Biochemist: The target is a GIY-YIG catalytic domain protein from Bacillota: MCKVYALLCKDGSIYTGWTKDVQKRLKQHNDGKGAKYTKSHGPCTLLCTWECLSPSHALKLEYQIKKLSHEQKLILIENTKIKKSPSHF

The starting design is an 88-residue minibinder: QNNLKPISEEAKLFIKYMLAVELGEDKDFNKSVFDFAEEAERNGDDYYGSFQYMSDDVFRRFLRRILKEFGDKIKSKELLKLMRSYLQ

The predicted pose of the binder on its target:
């Protein structure tokens, strides 16, 4: 089972990614071993996660989320938080 | 190495989306995508979910694998042509 996640970076930008293990991936980001983007724009905090049925679903989500403006991404994330409990690490 | 054309982030996202449209219900394709992501993570490659960042080299490695394993299953000739255009 894979998950898509969104991070809020120090500069206000939103980094999105997917992984099998969100806790492991978040630790990598916090240890400075994550993506080049989060290393350069960190620290980043976890905003939310989405469950994905398959890797193909995650690929489709990447495309759809990329097409959103910054404001639309924030609305999507807020809508997700209303329907789910906050993530705990 | 320096002869390879750059790949825009929009092109990377579009190709991944169209592959998911064509092959998304294929269990072997889904396993291959997952395995590729796990390999990239182990290698420290900057693939892990930057919708805005994936190195061209990592993406080309993805394309080569998909074409080798699933090229005969991709119906869109234009998608195949586009994918191959980044590997020459």
């Amino acid at each position: 089972m894979c998950k898509v996640y969104a991070l809020l970076c120090k500069d206000g930008s939103i980094y999105t990614g997917w992984t099998k293990d969100v806790q492991k991936r978040l630790k990598q980001h916090n240890d400075g071993k994550g993506a080049k983007y989060t290393k350069s724009h960190g620290p980043c905090t976890l905003l939310c996660t989405w469950e994905c049925l398959s890797p193909s679903h995650a690929l489709k989500l990447e495309y759809q989320i990329k097409k959103l403006s910054h404001e639309q991404k924030l609305i999507l994330i807020e809508n997700t938080k209303i329907k789910k409990s906050p993530s705990h690490f | 190495q320096n002869n390879l054309k750059p790949i825009s982030e929009e092109a990377k996202l579009f190709i991944k989306y169209m592959l998911a449209v064509e092959l998304g219900e294929d269990k072997d394709f889904n396993k291959s995508v997952f395995d590729f992501a796990e390999e990239a993570e182990r290698n420290g490659d900057d693939y892990y979910g930057s919708f805005q960042y994936m190195s061209d080299d990592v993406f080309r490695r993805f394309l080569r694998r998909i074409l080798k394993e699933f090229g005969d299953k991709i119906k869109s000739k234009e998608l195949l042509k586009l994918m191959r255009s980044y590997l020459q």

How does it sit?

Structural biologist: All structures and binding changes here are computational predictions, not observations. The binder's first helix lays Leu13, Phe14, Lys16, Tyr17 and Ala20 against the target helix spanning Pro55 to Lys66. Its second helix meets target Trp18, Lys20, Pro55 and Ser56, and the following loop reaches target Lys36 and Tyr37.

Biochemist: What does K16Y do in the first helix?

Structural biologist: It is expected to hurt. Binder Lys16 rests against target Leu59 and forms a salt bridge with target Glu62. Tyrosine adds bulk and removes the charge, but this candidate cannot be placed reliably, so the cause is uncertain.

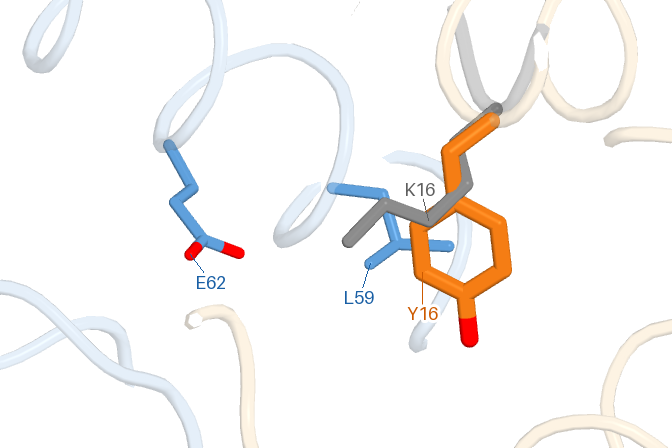
K16Y is shown beside target Leu59 and Glu62, with the old side chain gray, the new one orange and target residues blue. Here and below, any dashes link polar atoms that lie close in one sampled model; the discussion ignores those that don't recur across predictions.

Biochemist: And A20L, a turn along?

Structural biologist: That should hurt too. Binder Ala20 nestles among target Ser56, Leu59 and Lys60. No dependable pose emerges with leucine, which may be too large for that space.

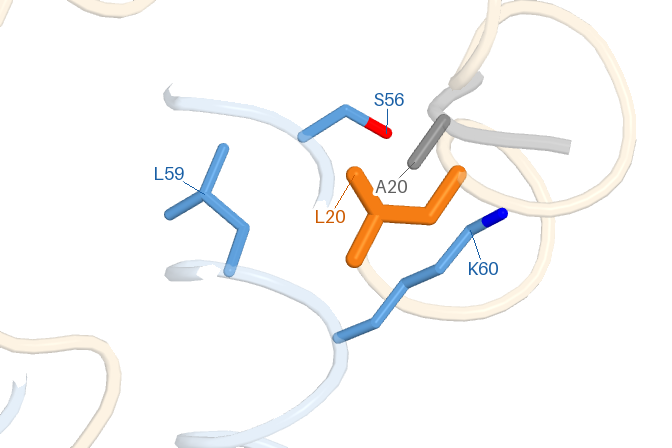
A20L is shown with target Ser56, Leu59 and Lys60.

Biochemist: What about D46L in the loop?

Structural biologist: Little change is expected, so it is not kept. Binder Asp46 hydrogen-bonds to the backbone of target Lys36. A leucine side chain cannot, and with its placement uncertain, the contacts don't explain the tolerance.

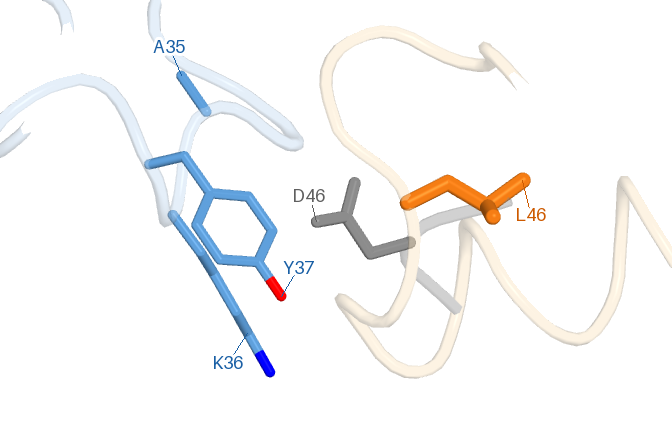
D46L is shown near target Ala35, Lys36 and Tyr37.

Biochemist: How does V33A fare in the second helix?

Structural biologist: The edit is predicted to hurt. Binder Val33 sits against the ring of target Pro55. Alanine probably offers too little hydrophobic surface, though the new arrangement is unclear.

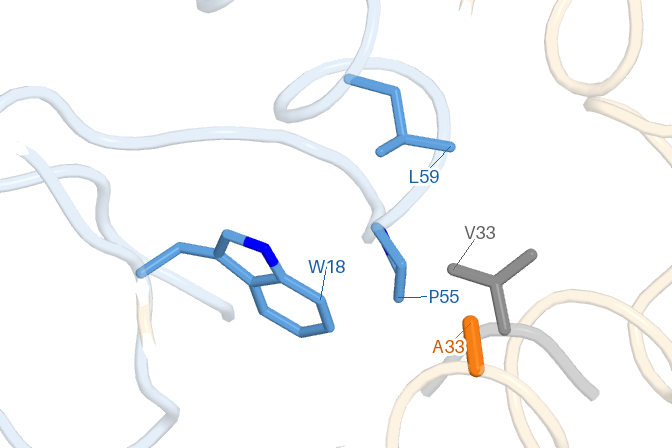
V33A appears with target Trp18, Pro55 and Leu59.

Biochemist: And nearby N30S?

Structural biologist: It is also expected to hurt. Binder Asn30 touches target Pro55 and hydrogen-bonds to both the backbone and side chain of target Ser56. Serine may be too short to do the same, but there is no trustworthy pose to check.

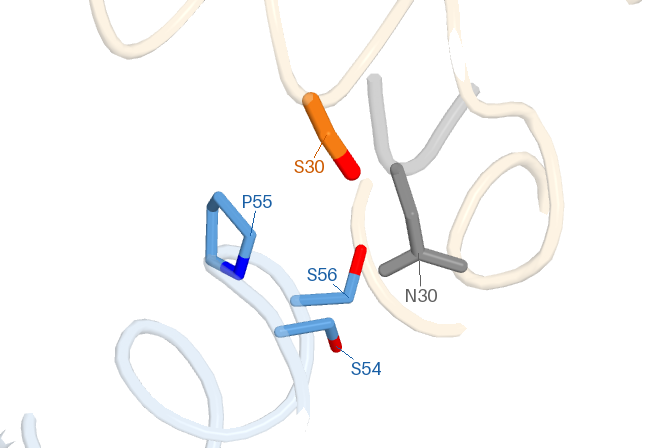
N30S appears with target Ser54, Pro55 and Ser56.

Biochemist: What happens with L23R/D46L?

Structural biologist: Together they are expected to hurt. Binder Leu23, in the first helix, only grazes target Ser56, while binder Asp46 again gives up its hydrogen-bonding group. Since D46L alone is neutral, suspicion falls on the arginine or the combination, although the new contacts are unresolved.

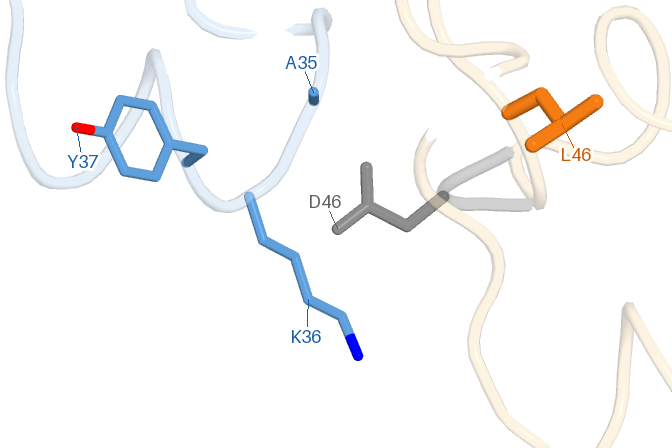
D46L is overlaid on the earlier design's pose, near target Ala35, Lys36 and Tyr37.

Biochemist: What about F14Y in the first helix?

Structural biologist: This is expected to help, and the candidate becomes the current lead. Binder Phe14 lies against target Tyr63, whereas tyrosine, with its added hydroxyl, only brushes it. That lighter contact doesn't explain the gain.

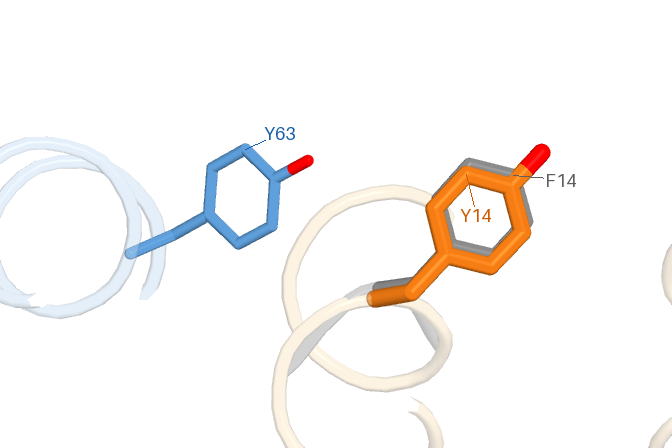
F14Y is shown beside target Tyr63.

Biochemist: And F29H/G49L on that background?

Structural biologist: The pair is predicted to hurt badly, and its pose is uncertain. Binder Phe29, in the second helix, skims target Ser56, while the backbone of binder Gly49 hydrogen-bonds to target Tyr5 and Tyr15. The loop may need glycine's smallness and flexibility, but neither edit is isolated.

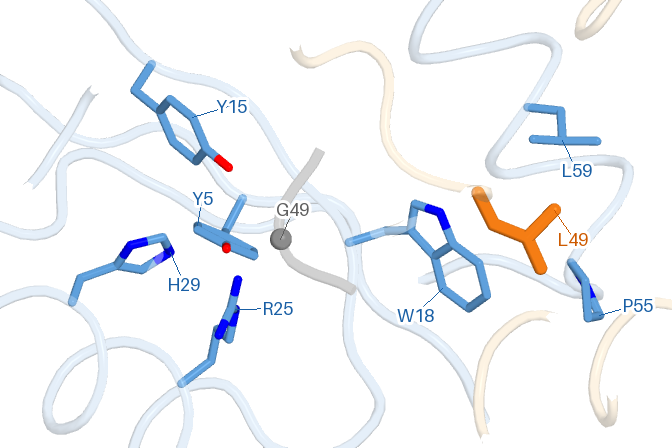
G49L is overlaid on the earlier design's pose, among target residues including Tyr5, Tyr15 and Trp18.

Biochemist: What does K16S do?

Structural biologist: It is expected to help greatly and is carried forward. In the current lead, binder Lys16 contacts target Leu59 but already lacks its salt bridge. Serine hardly reaches that leucine. Elsewhere, binder Tyr14 settles against target Tyr63, and binder Tyr48 gains a backbone hydrogen bond to target Tyr15 and contact with target Lys33, while binder Phe51 leaves target Glu62. Given the tyrosine result, a small side chain here may let the binder seat better.

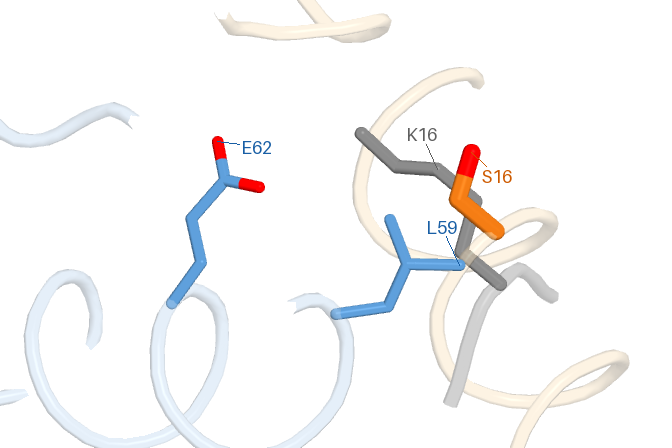
K16S is shown with target Leu59 and Glu62.

Biochemist: And Y17F, next door?

Structural biologist: It should make little difference, so the current lead stays. Either ring lies against target Lys60 and Tyr63, suggesting the hydroxyl is dispensable. A salt bridge from binder Glu41 to target Lys24 disappears without evident cost.

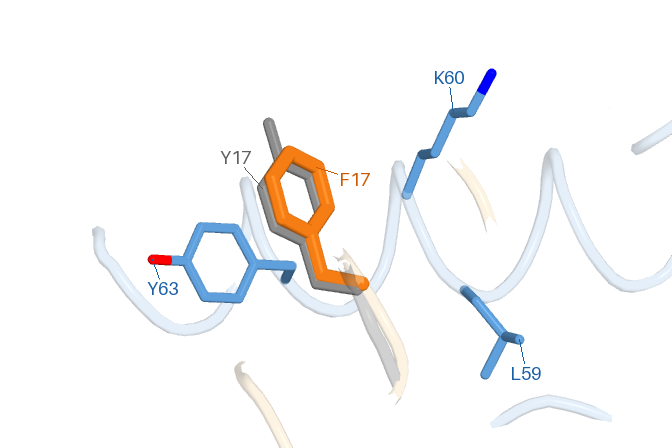
Y17F appears with target Leu59, Lys60 and Tyr63.

Biochemist: How about E38P in the second helix?

Structural biologist: Proline is expected to hurt. Binder Glu38's faint contact with target Lys20 vanishes. Binder Glu41 loses salt bridges to target Lys24 and Arg25, and binder Tyr48 its bond to target Tyr15, although binder Asp46 picks up target Arg25 and Ala35. Lacking a backbone amide hydrogen, proline plausibly distorts the helix.

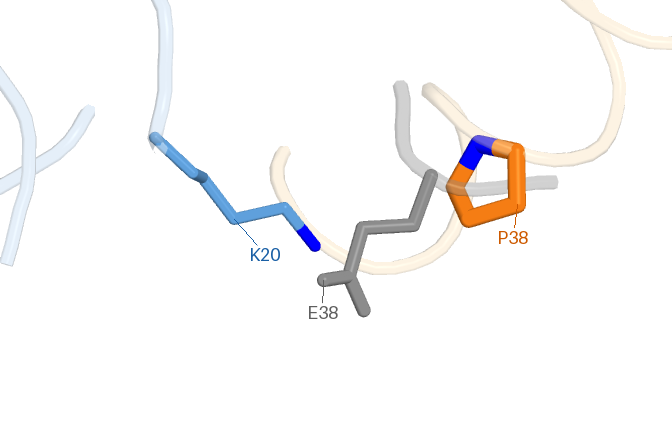
E38P is shown near target Lys20.

Biochemist: What about Y17E?

Structural biologist: That should hurt. Glutamate keeps binder Tyr17's contact with target Tyr63 but loses target Lys60. The bridge from binder Glu41 to target Lys24 also goes, as it does with the neutral Y17F, so trading the ring for a charge is the likelier cause.

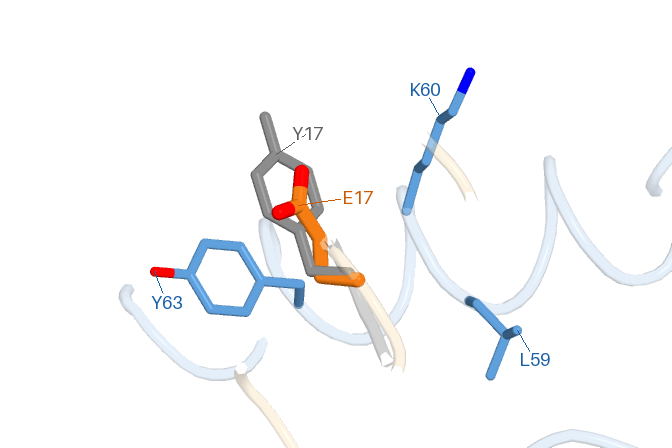
Y17E appears with target Leu59, Lys60 and Tyr63.

Biochemist: And K27E/A40I, both in the second helix?

Structural biologist: They are expected to help, and both join the current lead. Neither position touches the target consistently, before or after. Yet binder Asp46 gains a salt bridge to target Arg25, and binder Tyr47 leans on target Trp18 and hydrogen-bonds to its backbone. Binder Glu41 loses a hydrogen bond to target Gln28, and binder Tyr48 leaves target Lys33. The effect looks indirect and cannot be assigned to either edit.

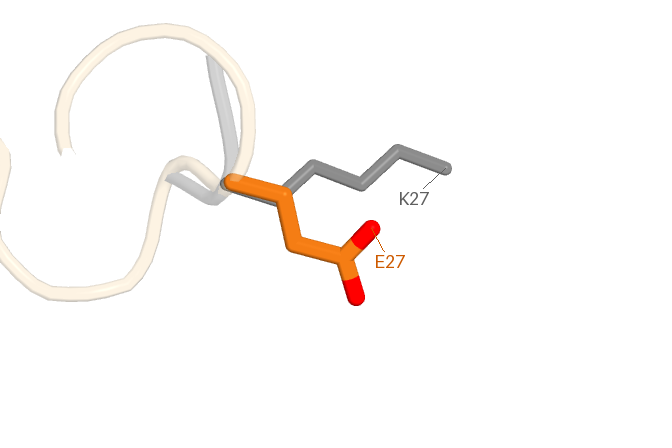
K27E is shown with no target residue close enough to draw.

Biochemist: What does Y17F/E38D do?

Structural biologist: No real change is expected, and neither edit is kept. Binder Phe17 still meets target Lys60 and Tyr63, and binder Asp38, though shorter, preserves the salt bridge that glutamate now makes with target Lys20.

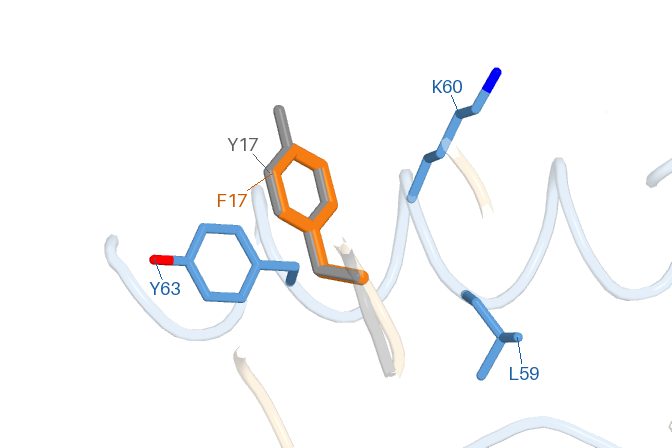
Y17F is shown beside target Leu59, Lys60 and Tyr63.

Biochemist: And E38F/D46T?

Structural biologist: This combination is predicted to hurt. Binder Phe38 only grazes target Lys20, and binder Thr46 finds no lasting partner, so the salt bridges to target Lys20 and Arg25 from these positions go. Binder Tyr47 also stops packing against target Trp18, though binder Glu41 regains target Gln28. Lost charge pairing is a plausible cause, with each edit's share unknown.

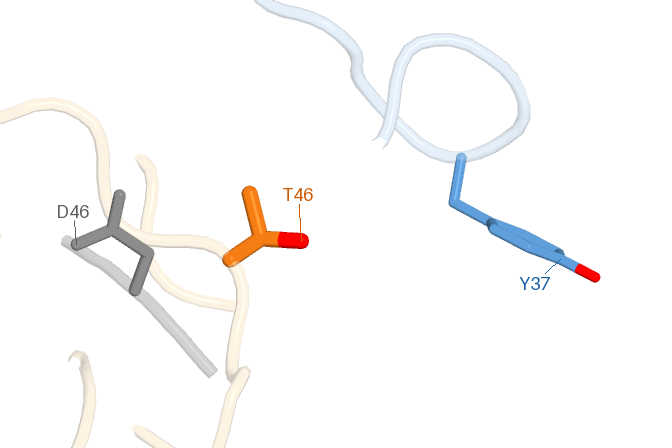
D46T is shown near target Tyr37, with the old binder overlaid on the new pose.

Biochemist: What about E41H in the second helix?

Structural biologist: It is expected to hurt. Binder Glu41's salt bridge to target Arg25 gives way to a histidine hydrogen bond with target Gln28. Binder Ala37 gains contact with target Trp18, but binder Phe34 loses target Cys2, Trp18 and Pro55. The new contacts apparently cannot replace that charge pairing and packing.

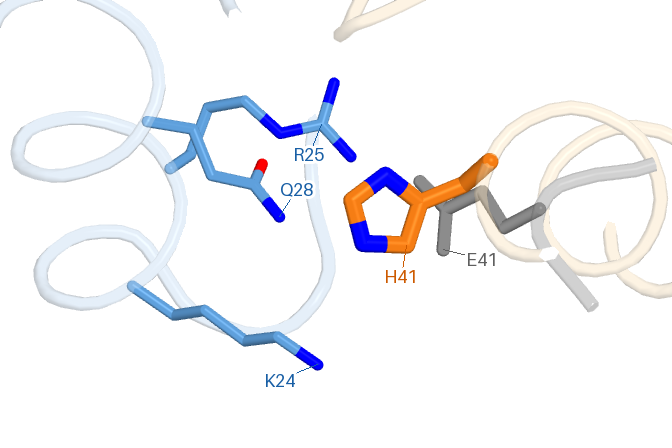
E41H appears with target Lys24, Arg25 and Gln28.

Biochemist: Which design comes out best overall?

Structural biologist: The one carrying F14Y/K16S/K27E/A40I, predicted to bind far better than the start, with a confidently modelled interface: QNNLKPISEEAKLYISYMLAVELGEDEDFNKSVFDFAEEIERNGDDYYGSFQYMSDDVFRRFLRRILKEFGDKIKSKELLKLMRSYLQ

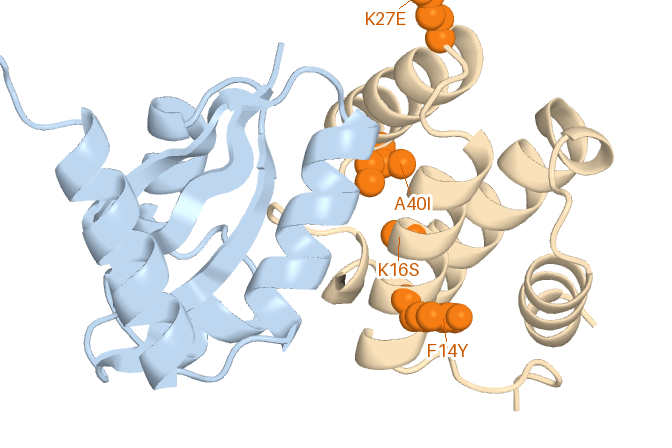
The final complex shows the target in pale blue and the binder in pale orange, with side chains that differ from the start as orange spheres.

Biochemist: So what does this target want from a binder?

Structural biologist: In the binder's first helix, the predictions favor tyrosine at 14, small side chains at 16 and 20, and an aromatic ring at 17 against target Lys60 and Tyr63. In the second, they favor Asn30 bonding to target Ser56, with hydrophobic Val33 and Phe34 covering target Trp18 and Pro55. Acids at binder 38 and 41 complement target Lys20 and Arg25, with weaker evidence for one at 46. Binder Glu27 and Ile40 are favored as a pair.

Binder Leu13 and the loop from Tyr47 to Tyr53 also carry the modelled interface, although they, like binder Phe34, are never edited individually. The predictions argue against bulk at binder 16, 20 and possibly 49, shortening 30 or 33, glutamate at 17, proline at 38, and giving up the acid at 41.